# Minibinder mutations against ribosomal protein L30

The site on 50S ribosomal protein L30 from Candidatus Woesearchaeota is a helical surface where greasy side chains sit among charges of both signs. A binder has to cover the nonpolar parts without burying the neighboring polar groups unpaired. All structures and binding changes described here are computational predictions, not experimental observations.

Target sequence: MADGEDQIAEIKKNLKEDKIVIGTKEVMRELQKGGLSKIFFASNPSAKTEGDISSYARVIGCPTEKLAIPNDELGTVCKKQFFISVVGIKK

Starting binder, 89 residues: EILSDVERKEDGGIDIYILGRDDEGIYALVRLEIPAGKRPRLGHANLDNIKDREKARRFFRELRRVVREAVNDEDALRLVDELEREYLR

In silico complex, binder last:
């Protein structure tokens, strides 16, 4: 069983490598370029954000996962002073 | 350009995904859901950025084609027609 520790560790590793794309707008832009290997949602994204990104990611074949942590905690994990509902990992 | 995918689930349900995009980005996203043994429904739609009636007509024509090939379900086609009428009035 994959758990939240493994998902958070993956995000932190890629953050150190400067391979994290943050936010709905940036994730959508990178999806258009085919530049993402994986997408993580916070536990509580808006329906519009989740629907737009998951539908797009499905069509282009980019896997998505939903975290157990909410968007304020994902913001903290990414060392930002704002809420983050979605991040992507660059190829 | 218009891209689509059909997800056939183990329980017999079908999700149909379609998007339209151009050099400005995505102008249309639709997910139709056809649960096993149930009526089709609109799972997600974002048509806010369709600015061009010709793009809209091409998008819905392609969506209809994909639905016909995937399920051949008249209720799903009616749902597409209703969606088109709502957004092109």
């Amino acid at each position: 069983m994959a758990d939240g520790e493994d998902q958070i560790a993956e995000i932190k590793k890629n953050l150190k490598e400067d391979k994290i794309v943050i936010g709905t707008k940036e994730v959508m832009r990178e999806l258009q370029k085919g530049g993402l290997s994986k997408i993580f949602f916070a536990s509580n994204p808006s329906a519009k954000t989740e629907g737009d990104i998951s539908s797009y990611a499905r069509v282009i074949g980019c896997p998505t996962e939903k975290l157990a942590i909410p968007n304020d905690e994902l913001g903290t994990v990414c060392k930002k002073q704002f809420f983050i509902s979605v991040v992507g990992i660059k190829k | 350009e218009i891209l689509s995918d059909v997800e056939r689930k183990e329980d017999g349900g079908i999700d149909i995904y379609i998007l339209g995009r151009d050099d400005e980005g995505i102008y249309a996203l639709v997910r139709l859901e056809i649960p096993a043994g149930k009526r089709p429904r609109l799972g997600h739609a974002n048509l806010d950025n369709i600015k061009d009636r010709e793009k809209a007509r091409r998008f819905f024509r392609e969506l209809r084609r994909v639905v016909r090939e995937a399920v051949n379900d008249e209720d799903a086609l009616r749902l597409v027609d209703e969606l088109e009428r709502e957004y092109l009035r």

The binder presents four strands and a loop to the target's helices. Each mutant is made from, and compared with, the template: the best design up to that point.

## R31V

Judged against the template, the R31V mutant's predicted hold on the target is far looser. R31, on binder strand 3, hydrogen-bonds to the target's S55. With valine, the model cannot place the binder reliably. Valine suits a strand, so the likelier problem is the loss of a long, polar side chain.

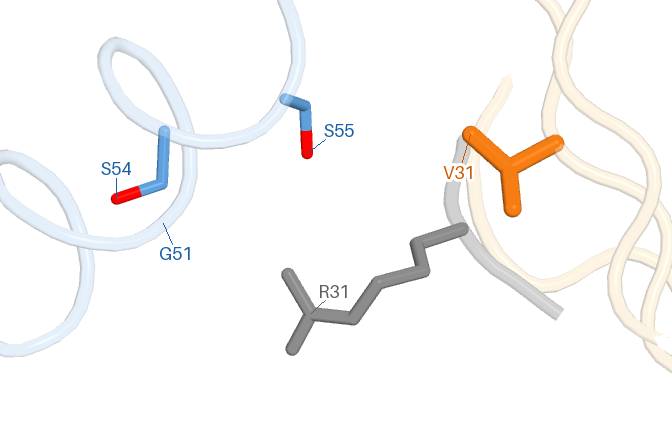
R31V near target G51, S54 and S55, with the old side chain gray, the new one orange and target residues blue. In every panel, a dashed line is a polar contact in that particular model; the discussion ignores those that don't recur across predictions.

## E7P

Modeling suggests that, upon E7P, the binder loses much of its affinity. E7, on strand 1, lies against the target's R58, and the mutant finds no dependable binding position. Proline removes both an acid beside that arginine and a backbone NH, so it may harm the strand as well as the contact.

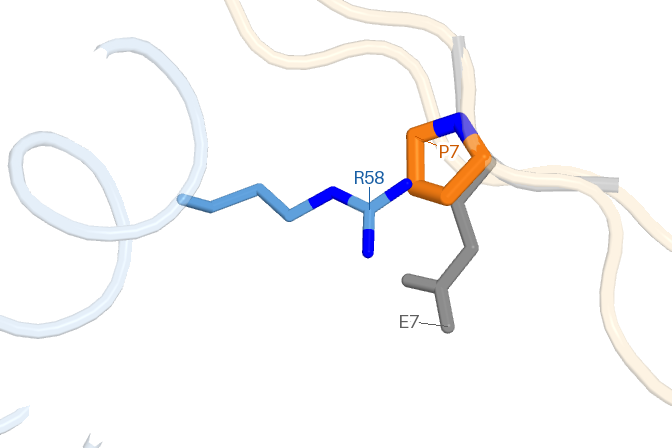
E7P laid onto the template's pose, beside target R58.

## R31M

Carrying R31M, the binder is impaired in predicted binding. Methionine keeps much of arginine's length but cannot donate the hydrogen bond to target S55, and the docking becomes uncertain. The penalty is smaller than with valine, which hints that reach and polarity both matter.

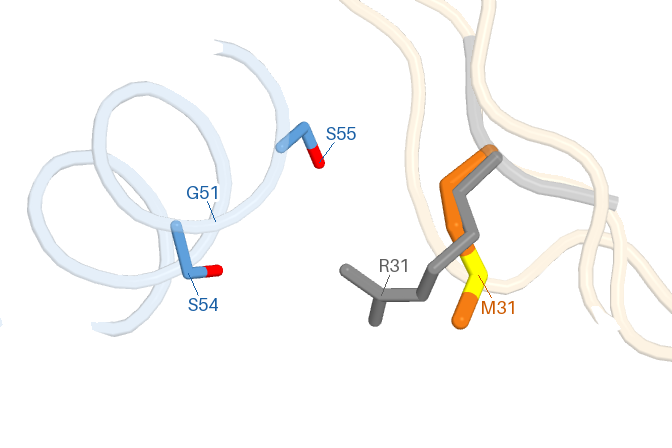
R31M laid onto the template's pose, near target G51, S54 and S55.

## N46R

Per the model, N46R probably impairs recognition of the target. N46, on strand 4, rests against the target's D52 and hydrogen-bonds to it. Arginine could in principle pair with that acid, yet no convincing complex emerges. It may be too long for the spot, or be repelled by the target's K48.

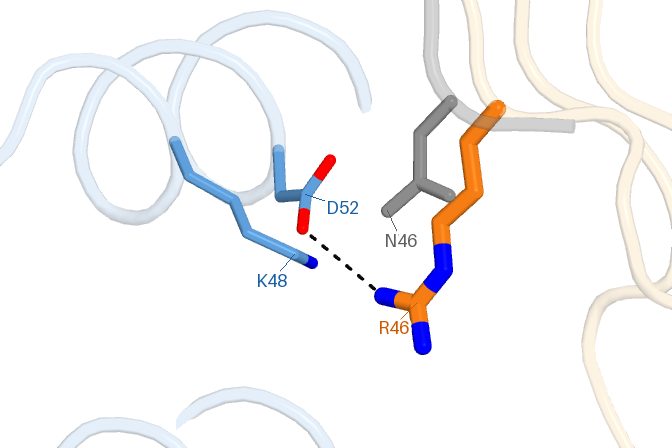
N46R with target K48 and D52.

## L3F

L3F is likely a major setback. L3, on strand 1, makes a hydrophobic contact with the target's V59, whereas the mutant has no well-defined placement. Phenylalanine is also nonpolar, so its larger, rigid ring is the probable difficulty.

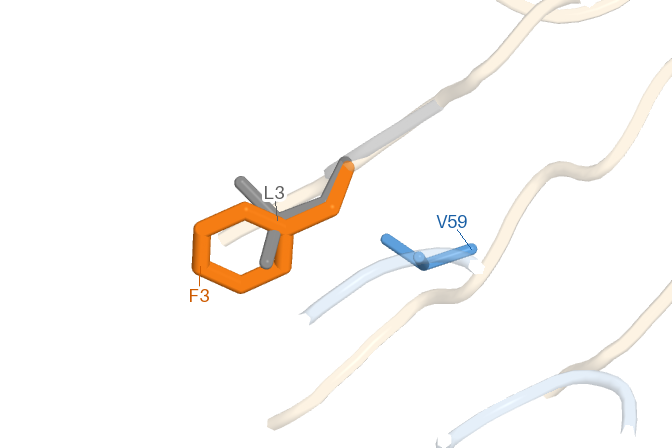
L3F laid onto the template's pose, beside target V59.

## L19V

The L19V mutant's computed hold on the target is firmer than the template's. On strand 2, valine touches the same target residues as leucine, Y56 and V59. Elsewhere, binder D5 now reaches V59 and binder I26 meets the target's Q32. The shorter, strand-favoring side chain may let the sheet sit closer. L19V joins the template.

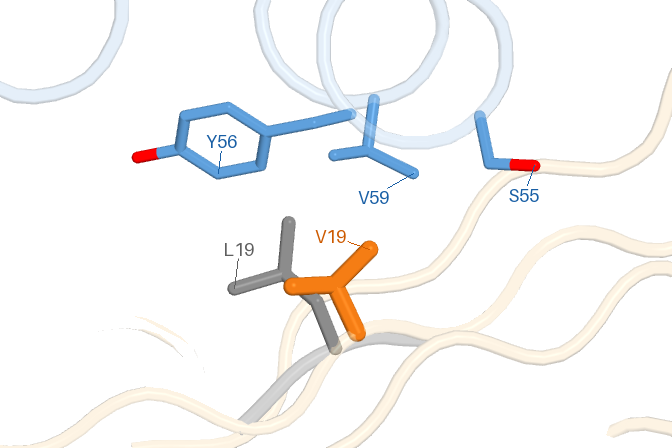
L19V with target S55, Y56 and V59.

## I26M

Modeling indicates that the binder gains affinity upon I26M. The loop isoleucine contacts target M28, Q32 and Y56, while methionine keeps only M28. Around it, binder Y17 gains V59, L29 gains S55, and the D22 backbone recovers a hydrogen bond to Q32 seen in the starting design; D5 loses V59. A flexible, unbranched side chain may help its neighbors settle. I26M is carried forward.

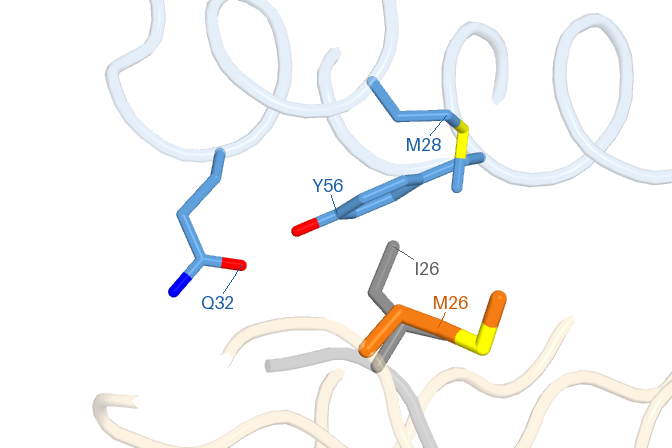
I26M with target M28, Q32 and Y56.

## L29V

With L29V, the binder is improved in modeled binding. Leucine on strand 3 lies against target D52, S55 and Y56, and valine retains just D52. Binder M26 now extends to D52, while Y17 gives up V59. As at position 19, trimming a leucine may ease the fit, here possibly making room for the methionine. The template now holds L19V+I26M+L29V.

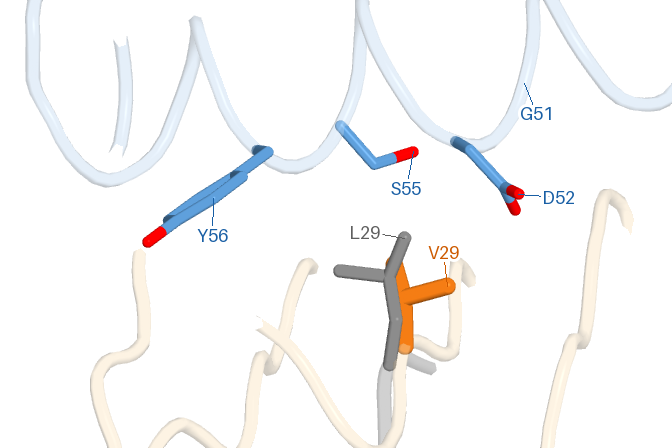
L29V with target G51, D52, S55 and Y56.

## G25D

According to the model, G25D probably weakens recognition. Both glycine and aspartate at this loop position only graze the target's Q32, so the contacts do not explain the loss. The loop may need glycine's backbone freedom.

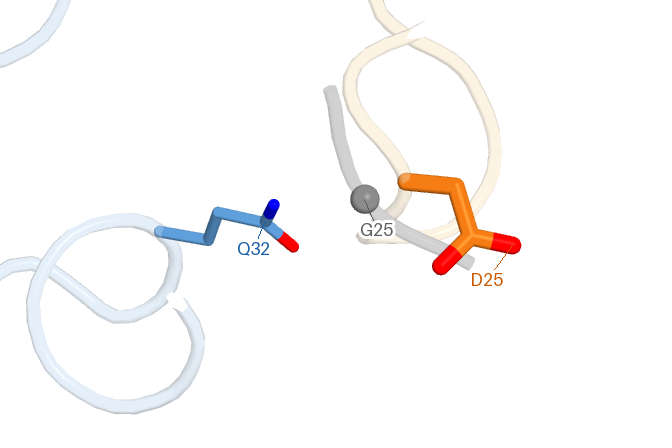
G25D near target Q32.

## M26L

M26L is likely a setback. In the current template, M26 spans target M28, D52 and Y56. Leucine keeps M28 and Y56 but misses D52, suggesting that hydrophobicity without methionine's reach is not enough.

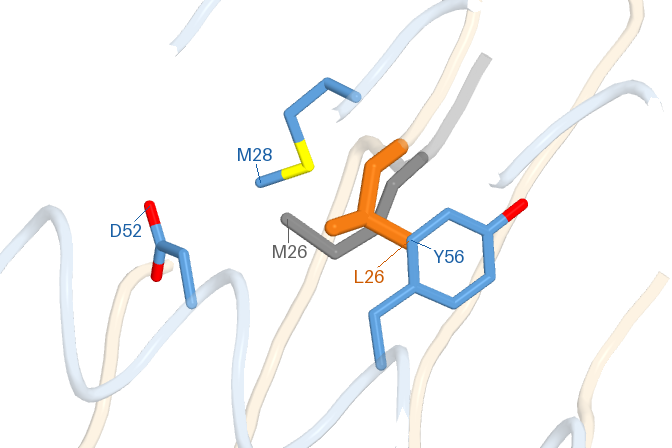
M26L with target M28, D52 and Y56.

## H44L

Against the template, H44L gives a far looser predicted hold. H44, on strand 4, nestles against target K48, G51 and D52, hydrogen-bonding to both the backbone and side chain of D52. With leucine, the model settles on no clear arrangement. Leucine cannot make those bonds and would probably leave the acid covered but short of a partner.

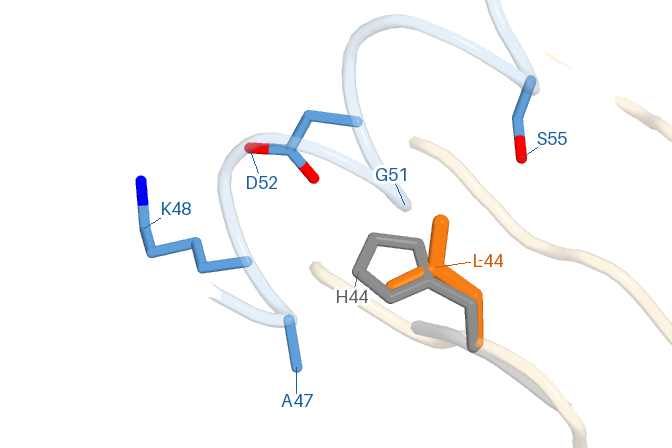
H44L laid onto the template's pose, near target A47, K48, G51, D52 and S55.

## K55M

Modeling suggests that the binder retains about the same affinity upon K55M. Binder position 55 lies in helix 1, where neither lysine nor methionine stays in contact with the target. That fits the lack of effect, and the template keeps K55.

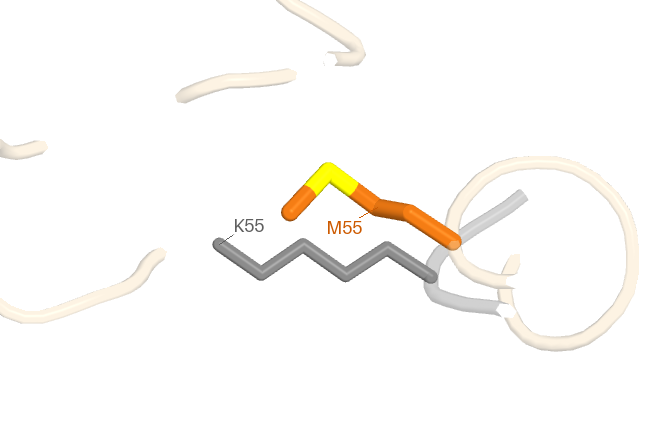
K55M, with no target residue close enough to be drawn.

## R21Y

Carrying R21Y, the binder is expected to bind less well. R21, on strand 2, lies along the target's Y56 and hydrogen-bonds to it. Tyrosine still touches Y56 and adds target Q32, but the hydrogen bond disappears. The extra surface apparently does not make up for it.

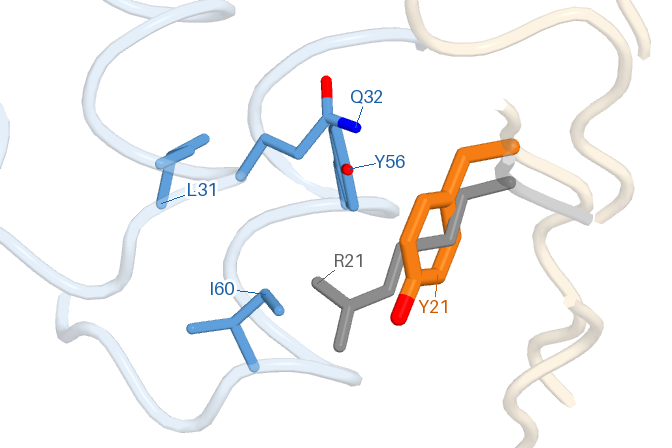
R21Y with target L31, Q32, Y56 and I60.

## M26I

Per the model, M26I probably impairs recognition severely. Restoring isoleucine in place of the methionine that bridges target M28, D52 and Y56 leaves the binding mode unresolved. Isoleucine did give a defined complex while binder position 29 was leucine, so V29 may depend on the longer M26 to fill the space nearby.

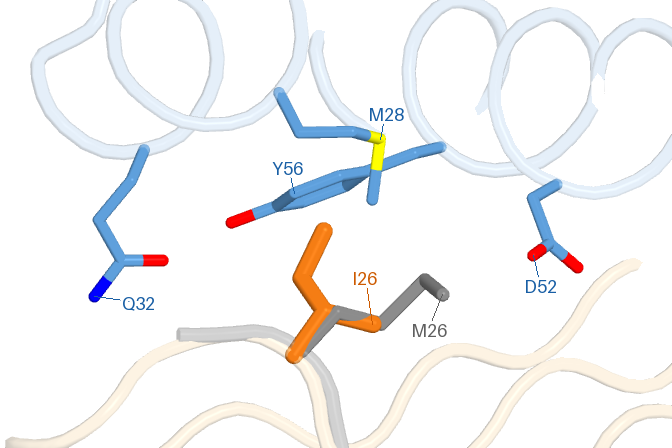
M26I laid onto the template's pose, near target M28, Q32, D52 and Y56.

## R31P

R31P is likely a large step backward. In this template R31 only brushes target G51, S54 and S55, yet the proline mutant cannot be docked with any certainty. Such light contact explains little. Proline probably disturbs strand 3, though the valine and methionine results on the starting design suggest that arginine itself also matters.

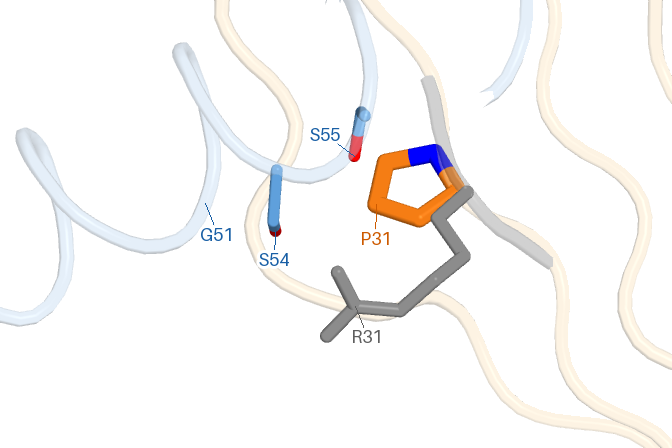
R31P laid onto the template's pose, near target G51, S54 and S55.

## Y17L

The Y17L mutant's modeled hold is much looser than the template's. Y17, on strand 2, covers target S55 and R58; with leucine, no trustworthy complex is obtained. A flat aromatic ring is a good partner for arginine, and leucine probably cannot supply the same broad surface.

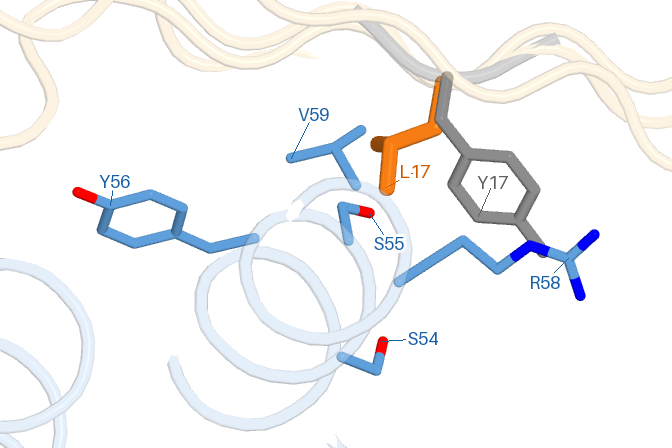
Y17L laid onto the template's pose, near target S54, S55, Y56, R58 and V59.

## V29E

Modeling points to a large loss of affinity upon V29E. V29 sits against the target's D52, and the mutant lacks a settled position on the target. Glutamate would put a longer, partly buried acid next to another acid, making repulsion and crowding plausible causes.

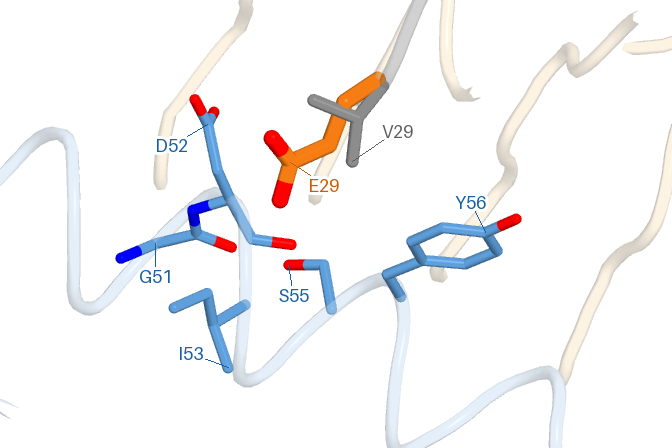
V29E laid onto the template's pose, near target G51, D52, I53, S55 and Y56.

## D5A

With D5A, the binder is essentially unchanged in predicted binding. D5, on strand 1, forms a salt bridge with target R58 and touches V59 in this template. Alanine contacts both residues without the charge pairing, and binder E7 also loses its salt bridge to R58. These ion pairs seem to add little, perhaps because water competes for them. The template keeps D5.

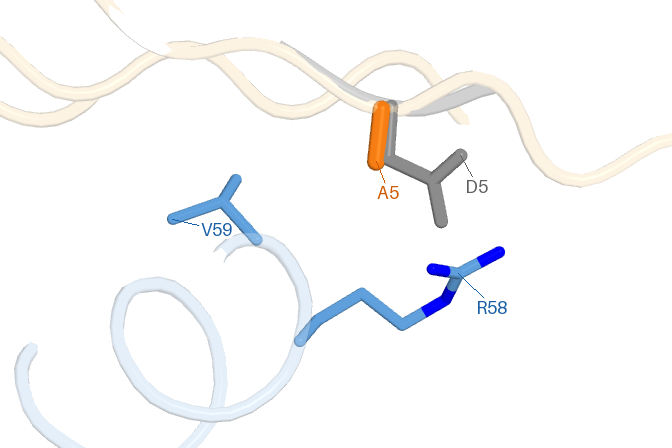
D5A with target R58 and V59.

## The resulting design

The best design overall is L19V+I26M+L29V. It is predicted to bind far better than the starting binder, and its interface is modeled with confidence.

Final sequence: EILSDVERKEDGGIDIYIVGRDDEGMYAVVRLEIPAGKRPRLGHANLDNIKDREKARRFFRELRRVVREAVNDEDALRLVDELEREYLR

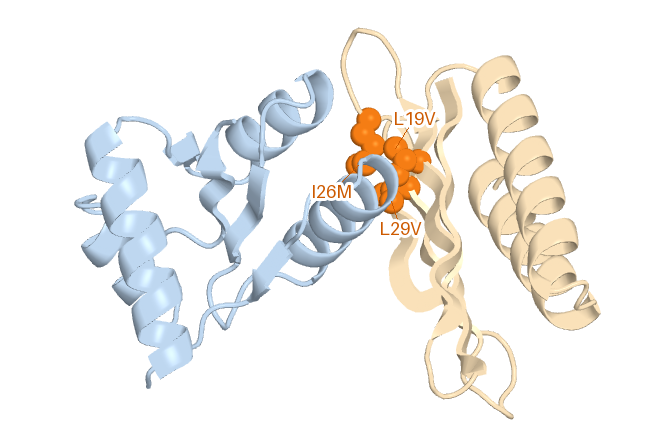
The final complex, with the target pale blue, the binder pale orange and side chains that differ from the start as orange spheres.

## What this target wants from a binder

The predictions favor compact nonpolar side chains against the target's helical face: binder V19 on Y56 and V59, V29 beside D52, and L3 rather than a bulky ring on V59. In the loop they favor a long, unbranched M26 spanning target M28, D52 and Y56, with glycine before it.

Around that core, they favor hydrogen-bonding partners, namely H44 and N46 for target D52 and R21 for target Y56. They also favor aromatic Y17 over target S55 and R58, and arginine at binder position 31 near S55. The salt bridges to R58 appear dispensable, and binder position 55 tolerates methionine.

The changes to avoid, by these predictions, are proline in the strands, an acid or an overlong side chain facing D52, branched residues at position 26, and nonpolar replacements for H44 or R31.